Swaps in a nanobody against N-(5'-phosphoribosyl)anthranilate isomerase

The target is N-(5'-phosphoribosyl)anthranilate isomerase from Emticicia.

Target sequence: MALQTLVKVSNITNLSDARYCAGMGVEMIGFVMDKFSNDYTPPEKLKEIQSWVAGVQIVGETETTDYDEVIALLQNYEIDLLQIADPGLLPRIADAGKPIILKIQAESAYLEDYLKLYGSFVEYFLIEGEELSDFFLFRLKEYAQEYPVILGFGIDAHKIHELLTDTSIKGIALKGTHEIRPGYKDYDELSEILELLEID

Starting nanobody, numbered sequentially along the chain: QVQLVESGGGLVQVGGSLRLSCVVSGSVDNIILMGWYRQAPGKRREMVADILSSGGTDYAGSVKGRFTISRDNAKKTSYLQMNNVKPEDTGVYYCRLLTIYGYWGQGTQVTVSS

Modelled complex:
């Protein structure tokens, strides 16, 4: 199964969703490693899920700002990529042996600084945000020409092909079935987007 | 070699004010921002305020309008003015310096009492 672009599905919490994503040709599935999160996946549970899925990369997701915590997570989890939200960690963990995704907010005053300064440390930038405005789409076209961007918000089934035609983004990120955001009604939209991206 | 030293923490009454200071010692180049984070017991360290080298600021929603971050580049110092403090502001406050690297201070305790 192949998709027209790279797709990451974030915040996976269970085997059924992991297998669905792998079967649909999703490139990466993300598991939250933070114990305080409602979406937390312990190392033993991730290992069990991994034994039932193939053909997908495993992303370990963390919001921690603590370097020692990152090192401990990398020792306890078997993951293919590490996703972090604190760019200050990047120079210290760049040699830890995992490709890195840096999650950043579209509304951040530091967005362009992060792209410029940290581009050499990351496999992808994952940009999240509230609403995908025309102003941001214009900036996104410029960013995606130079930086490996995955767009993680404002994904609209009616406009997905136009987005992929008009921008050089590496892919998109979607949330698993247990994530509900303003304007994101149900998990049928995840399956609709994946079906639209399916290559015959 | 780079060290961040916080001062000004302590006990403050609900509705009161407190000013935190953070002095950067050592040689540091290309500062992106200086900031303050806080950590309440049993919670993750969270952003409170950031100030860019250009002067732009950003605040957590829970402190916006009550806290003000500022900096003195000549003294390599950032300040957090905490006004109209609430019980939920209780925690250890950490100075943050971001160059290409992230640096943290040791933290200073702020306790808001009624």
């Amino acid at each position: 199964m192949a998709l027209q672009t790279l797709v990451k599905v974030s915040n996976i919490t269970n085997l059924s969703d992991a297998r669905y994503c792998a079967g649909m040709g999703v490139e990466m599935i993300g598991f939250v490693m933070d114990k305080f999160s409602n979406d937390y996946t312990p190392p033993e549970k991730l290992k069990e899920i991994q034994s039932w899925v193939a053909g997908v990369q495993i992303v370990g997701e963390t919001e921690t700002t603590d370097y020692d915590e990152v090192i401990a997570l990398l020792q306890n989890y078997e993951i293919d990529l590490l996703q972090i939200a604190d760019p200050g960690l990047l120079p210290r963990i760049a040699d830890a042996g995992k490709p890195i995704i840096l999650k950043i907010q579209a509304e951040s005053a530091y967005l362009e600084d992060y792209l410029k300064l940290y581009g050499s440390f990351v496999e992808y930038f994952l940009i999240e945000g509230e609403e995908l405005s025309d102003f941001f789409l214009f900036r996104l076209k410029e960013y995606a020409q130079e930086y490996p961007v995955i767009l993680g918000f404002g994904i609209d089934a009616h406009k997905i092909h136009e987005l992929l035609t008009d921008t050089s983004i590496k892919g998109i990120a979607l949330k698993g079935t247990h994530e509900i955001r303003p304007g994101y009604k149900d998990y049928d939209e995840l399956s609709e987007i994946l079906e639209l991206l399916e290559i015959d | 070699q780079v060290q961040l030293v916080e001062s000004g923490g302590g006990l403050v009454q609900v509705g009161g004010s407190l000013r935190l200071s953070c002095v950067v010692s050592g040689s540091v180049d290309n500062i992106i921002l200086m900031g303050w984070y806080r950590q309440a017991p049993g919670k993750r360290r969270e952003m409170v305020a950031d100030i860019l080298s250009s002067g732009g600021t950003d605040y957590a929603g829970s402190v916006k309008g009550r806290f003000t971050i500022s900096r003195d580049n000549a003294k390599k110092t950032s300040y957090l003015q905490m006004n109209n403090v609430k019980p939920e502001d209780t925690g250890v406050y950490y100075c943050r310096l971001l160059t290409i690297y992230g640096y943290w201070g040791q933290g200073t305790q702020v306790t808001v009492s009624s």

All structures and effects on binding described here are computed predictions, not laboratory measurements.

Trial 1 applies p.Leu52Asp + p.Thr99Asp to the starting nanobody, which serves as the running best. Binder Leu52, in CDR2, rests against target Tyr110, while Thr99, in CDR3, makes a backbone hydrogen bond to target Tyr118. The calculation strongly disfavors the pair and finds no reliable binding arrangement. Carboxylates may be costly to bury beside these aromatic rings, though neither swap can be blamed individually.

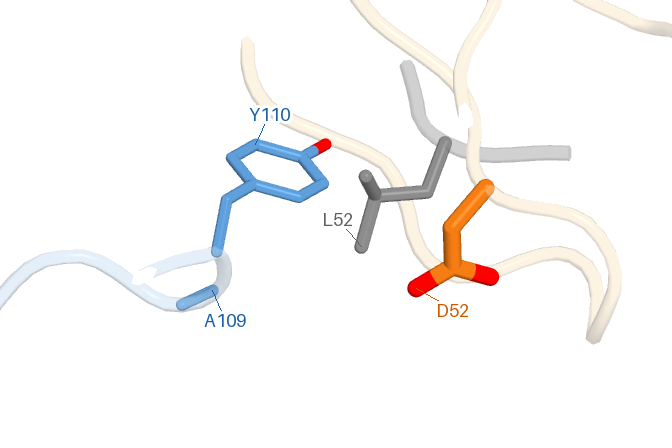
The p.Leu52Asp swap near target Ala109 and Tyr110, with the old side chain gray, the new one orange and target residues blue. These views use one predicted model apiece and draw its polar contacts as dashes; the discussion ignores those that don't recur across predictions.

Trial 2 is p.Ile100Ala. This CDR3 isoleucine lies against target Tyr118 and Phe121, and its backbone hydrogen-bonds to Tyr118. Computed binding goes down sharply, and the nanobody's placement becomes uncertain. Alanine can offer the same backbone bond, so the likely loss is the hydrophobic bulk covering the two helical aromatics.

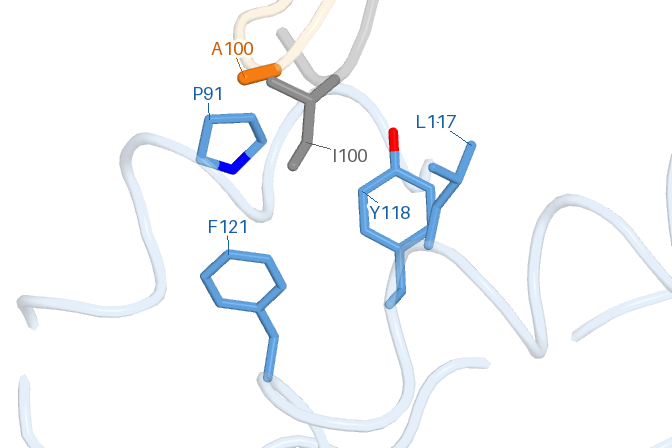
The p.Ile100Ala swap with target Pro91, Leu117, Tyr118 and Phe121.

Trial 3 makes p.Ile32Val in CDR1, where the isoleucine contacts target Leu117. Predicted binding is essentially unchanged, and the starting design stays. The shorter valine only grazes Leu117, while binder Arg44 picks up target Phe36. The isoleucine's extra carbon apparently contributes little.

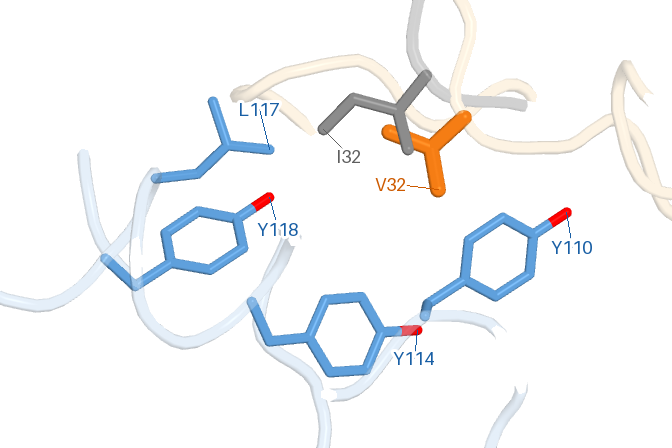
The p.Ile32Val swap beside target Tyr114, Leu117 and Tyr118.

Trial 4 combines p.Leu52Tyr + p.Arg96Lys. Binder Leu52 touches target Tyr110, and Arg96, in CDR3, forms a salt bridge with target Asp86. Together the swaps are predicted to weaken binding greatly. No dependable complex emerges. Tyrosine may crowd Tyr110, or lysine may keep the charge without reproducing arginine's reach and paired hydrogen bonds; this trial cannot separate the two.

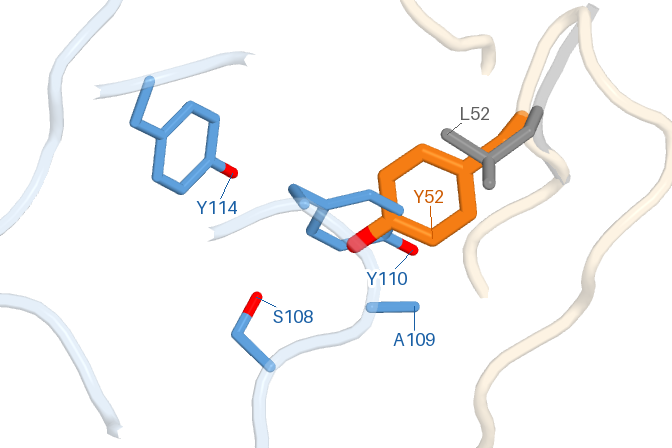
The p.Leu52Tyr swap, laid onto the earlier design's pose, near target Ala109, Tyr110 and Tyr114.

Trial 5 tests p.Leu52Trp alone, again replacing the leucine against target Tyr110. It is disfavored by the calculation. The indole reaches target Tyr110, Asp113 and Tyr114, the binder's Gly56 backbone bonds to Tyr110, and binder Tyr101 meets target Arg92. However, binder Leu33 loses Tyr110. The large ring may displace a better-fitting neighbor, so a wider footprint need not mean a better fit.

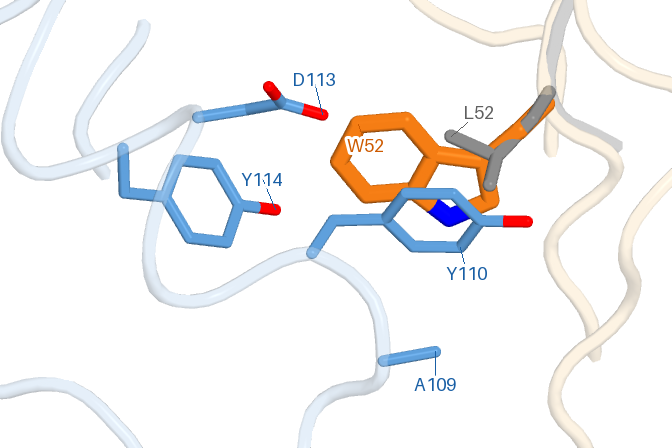
The p.Leu52Trp swap with target Tyr110, Asp113 and Tyr114.

Trial 6 is p.Tyr101Glu, at a CDR3 residue that leans on target Pro91. Computed binding holds about level, and the swap is not kept. Glutamate touches both Pro91 and target Arg92, although no salt bridge appears. An aromatic ring seems dispensable here.

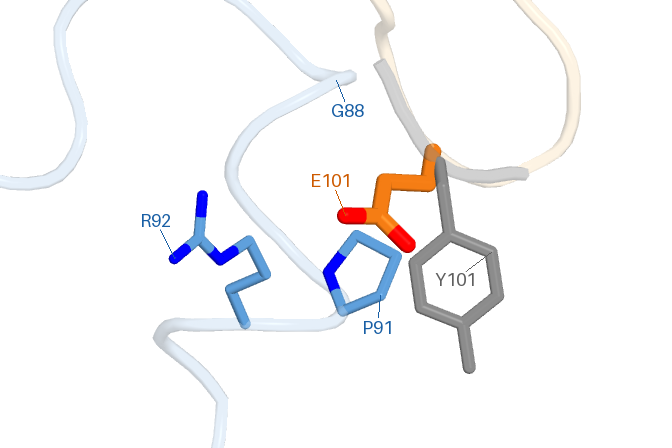
The p.Tyr101Glu swap next to target Pro91 and Arg92.

Trial 7 introduces p.Arg96His at the binder's salt bridge to target Asp86. The swap is predicted to weaken binding. Histidine makes no lasting contact with the target, probably because it is too short and mostly uncharged at neutral pH.

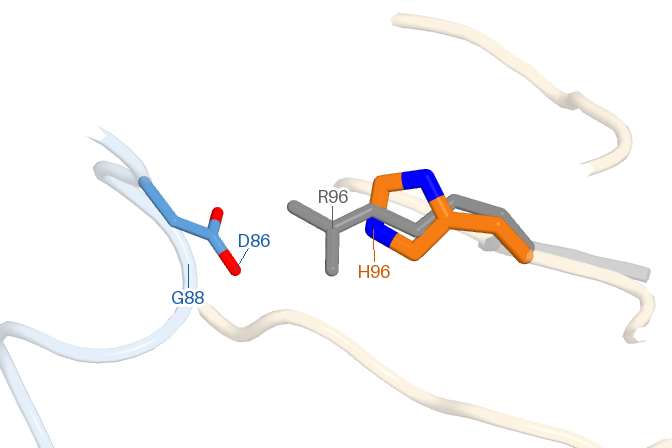
The p.Arg96His swap near target Asp86 and Gly88.

Trial 8 pairs p.Leu33Phe + p.Gly102Asp. Binder Leu33, in CDR1, sits against target Tyr110, and Gly102, in CDR3, shares a backbone-to-backbone hydrogen bond with target Gly88. Computed binding goes down, so the starting design remains the running best. The variant cannot be placed with confidence. Either the larger ring or a side chain added at a close backbone approach could be responsible.

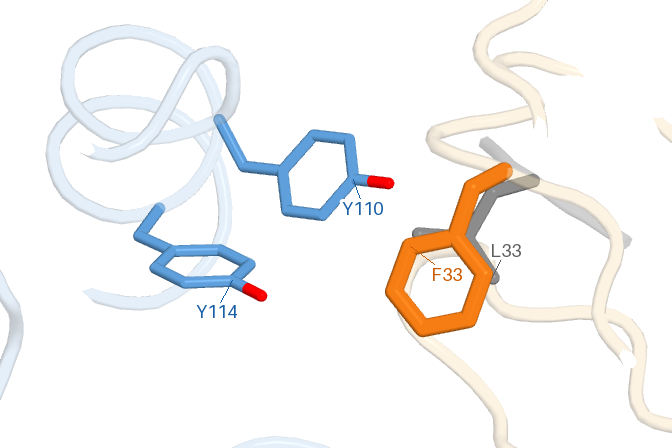
The p.Leu33Phe swap with target Tyr110 and Tyr114.

Trial 9 makes p.Ile32Leu, replacing the CDR1 side chain that touches target Leu117. The calculation favors it, and it becomes the running best. Leucine contacts target Asp113 and Tyr114 instead. It matches isoleucine in size but branches farther from the backbone, which plausibly suits this stretch of helix better than isoleucine or valine does.

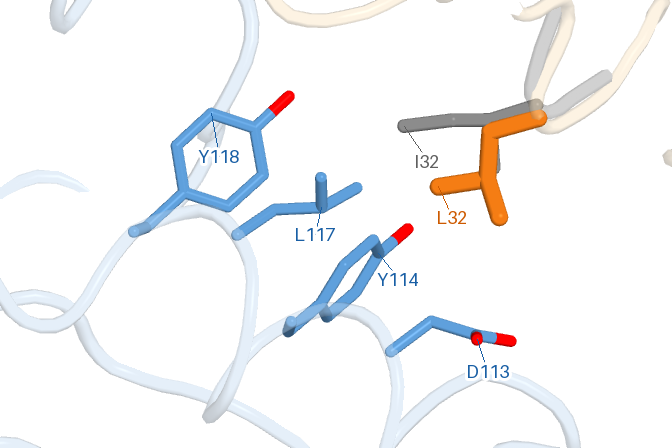
The p.Ile32Leu swap among target Asp113, Tyr114 and Leu117.

Trial 10 adds p.Gly56Ala to the Leu32 design, at a CDR2 position with no persistent target contact. The prediction hardly moves, and the glycine stays. Alanine does not engage the target either, so its methyl group seems to have nothing to act on in this arrangement.

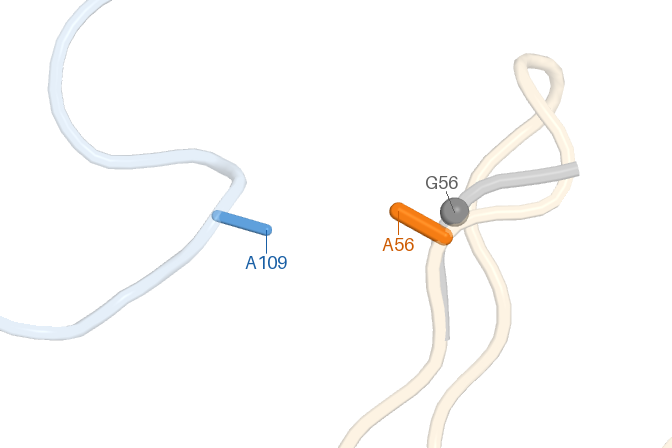
The p.Gly56Ala swap near target Ala109.

Trial 11 is p.Leu52Gly. In the running best, this binder leucine touches target Ala109 and Tyr110. The swap is predicted to strengthen binding greatly and is carried forward. The backbones of binder Gly52 and Gly56 now hydrogen-bond to Tyr110, and binder Asp58 bonds to the backbone of Ala109, while binder Asp50 loses its Tyr110 contact. Removing the side chain probably lets CDR2 close around the tyrosine. That reading also fits the poor predictions for variants with aspartate, tyrosine or tryptophan here.

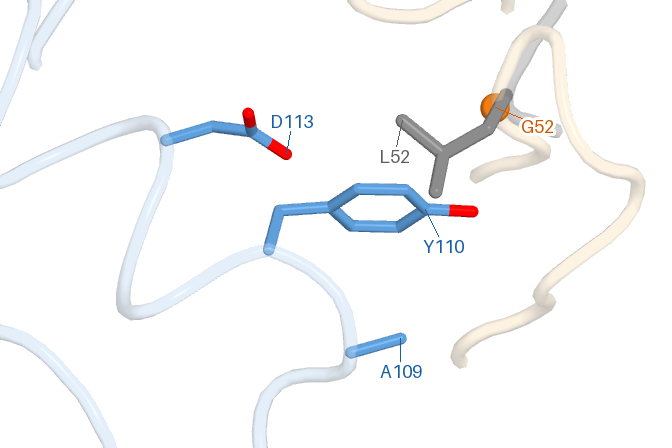
The p.Leu52Gly swap with target Ala109, Tyr110 and Asp113.

Trial 12 applies p.Ser53Gly + p.Gly56Ala, both in CDR2. Binder Ser53 has no stable target contact, and Gly56 makes its backbone bond to target Tyr110. Computed binding goes up, making this the running best. Ala56 keeps the bond and also rests against Tyr110, Gly53 brushes the same residue, and binder Ser54 gains a hydrogen bond to it. The methyl that made no difference in trial 10 may now have a surface to meet, or Gly53 may help the loop settle. The gain belongs to the pair.

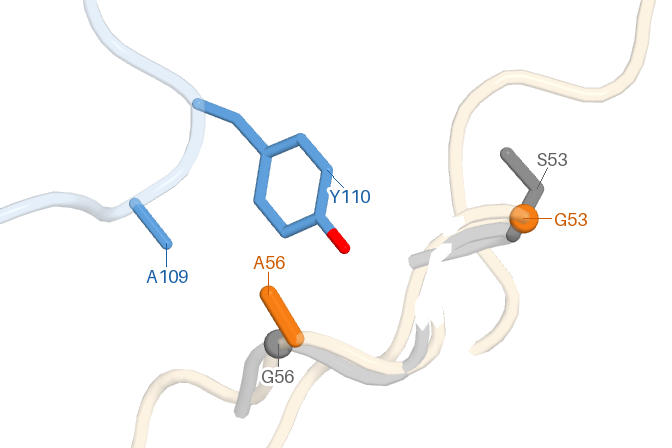
The p.Ser53Gly + p.Gly56Ala swaps beside target Ala109 and Tyr110.

Trial 13 combines p.Leu32Tyr + p.Tyr101Val. Binder Leu32 contacts target Asp113 and Tyr114, while Tyr101 now touches target Pro91 and Arg92. The pair is disfavored by the calculation and dropped. Tyr32 reaches target Tyr110, Asp113 and Leu117 and hydrogen-bonds to Asp113, whereas Val101 retains only Pro91. Binder Asp50 and Asp58 gain contacts with Tyr110, but Ser54 loses its bond to that residue and Ala56 its packing. Binder Thr99 also loses its bond to target Tyr118. The new contacts seem not to repay the disruption, whichever swap causes it.

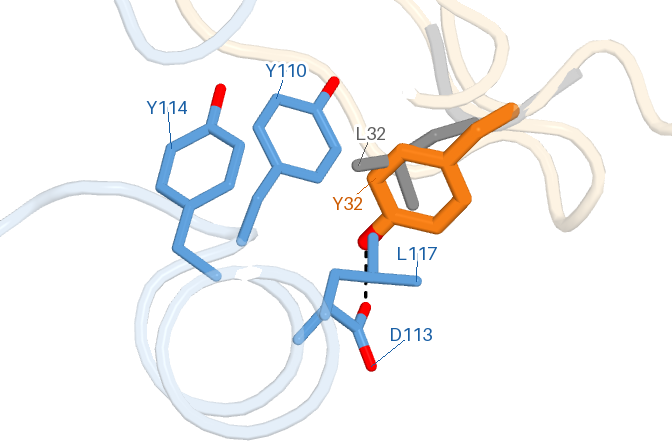
The p.Leu32Tyr swap with target Tyr110, Asp113, Tyr114 and Leu117.

Trial 14 is p.Leu33Pro, at a CDR1 leucine that now spans target Tyr110 and Tyr114. Predicted binding falls steeply, leaving the running best in place. No trustworthy arrangement is found. Proline shortens the hydrophobic reach and constrains the backbone, and either could undermine this contact.

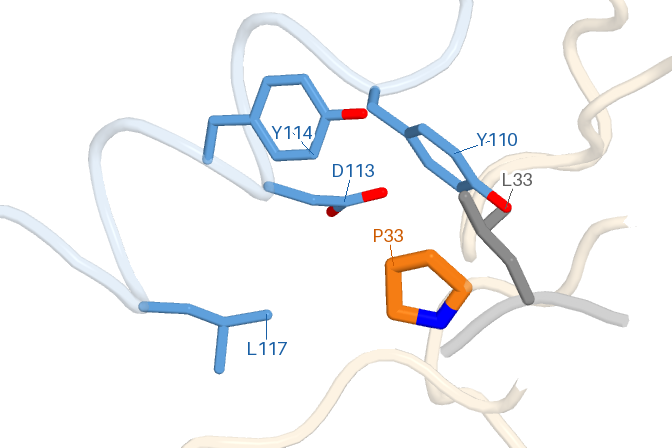
The p.Leu33Pro swap near target Tyr110 and Tyr114.

Trial 15 makes p.Thr99Leu + p.Ile100Phe. Both binder residues hydrogen-bond through their backbones to target Tyr118, and Ile100 nestles among target Pro91, Leu117, Tyr118 and Phe121. The calculation strongly disfavors the combination, and it is set aside. With the complex poorly defined, no contacts explain the result. The larger side chains may overfill the site, but their effects cannot be separated.

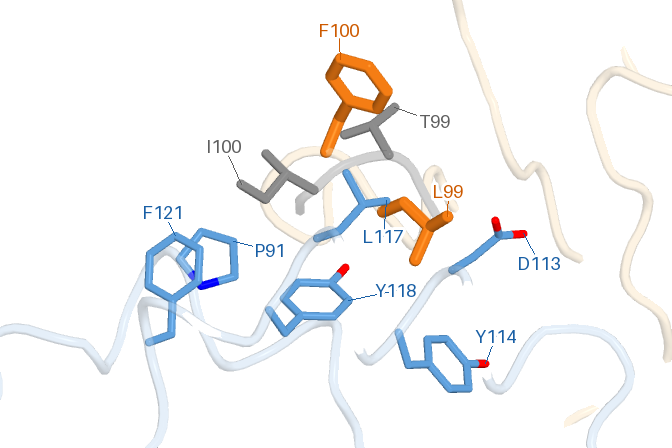
The p.Thr99Leu + p.Ile100Phe swaps with target Pro91, Leu117, Tyr118 and Phe121.

Trial 16 tests p.Gly52Pro, where the binder's glycine backbone bonds to target Tyr110. This is predicted to weaken binding severely. Proline touches Tyr110, but the hydrogen bond is gone. Binder Leu33 loses target Tyr114, and framework residues Tyr37 and Arg45 both lose target Thr65. A rigid ring with no amide hydrogen probably prevents the close approach glycine allows, shifting the nanobody well beyond CDR2.

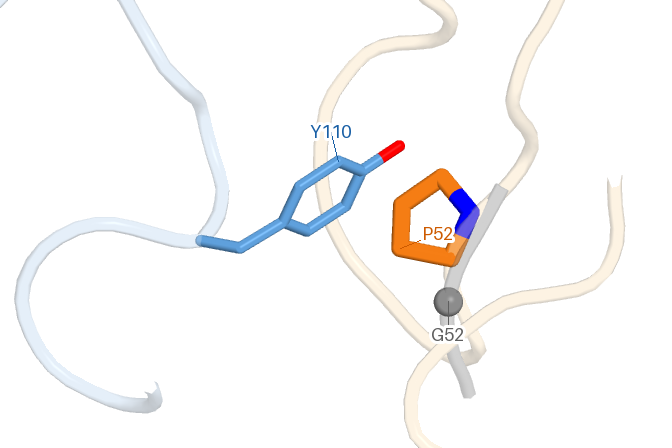
The p.Gly52Pro swap against target Tyr110.

The overall best is the design from trial 12, carrying p.Ile32Leu + p.Leu52Gly + p.Ser53Gly + p.Gly56Ala. Its interface is modelled with confidence, and its predicted binding is much stronger than that of the starting nanobody.

Final sequence: QVQLVESGGGLVQVGGSLRLSCVVSGSVDNILLMGWYRQAPGKRREMVADIGGSGATDYAGSVKGRFTISRDNAKKTSYLQMNNVKPEDTGVYYCRLLTIYGYWGQGTQVTVSS

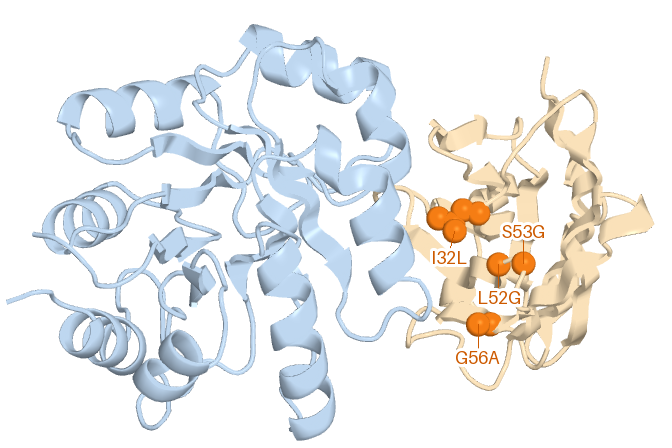
The whole final complex, with the target pale blue, the binder pale orange and side chains that differ from the start as orange spheres.

For this target, the predictions favor a compact CDR2 around target Tyr110: glycine at binder position 52, the Gly53 and Ala56 pair, and hydrogen bonds from Ser54 to Tyr110 and from Asp58 to target Ser108 and Ala109. They favor medium aliphatic side chains along the neighboring helix, with binder Leu32 at Asp113 and Tyr114, Leu33 at Tyr110 and Tyr114, and Ile100 among Pro91, Leu117, Tyr118 and Phe121. Binder Arg96 supplies the long, positive side chain that suits target Asp86, while position 101 tolerates tyrosine or glutamate.

The modelled interface also uses the backbones of binder Thr99 and Gly102, which were changed only alongside other residues. Its framework contacts are untested: binder Arg44 forms a salt bridge with target Asp34, and Tyr37, Arg45 and Trp104 meet target Thr65. The calculations argue against bulk at binder position 52, proline at 33 or 52, trimming Ile100 to alanine and giving up the Arg96 salt bridge. Variants that add larger aromatic rings are all disfavored, though mostly in paired swaps, so the predictions favor a close fit over extra size.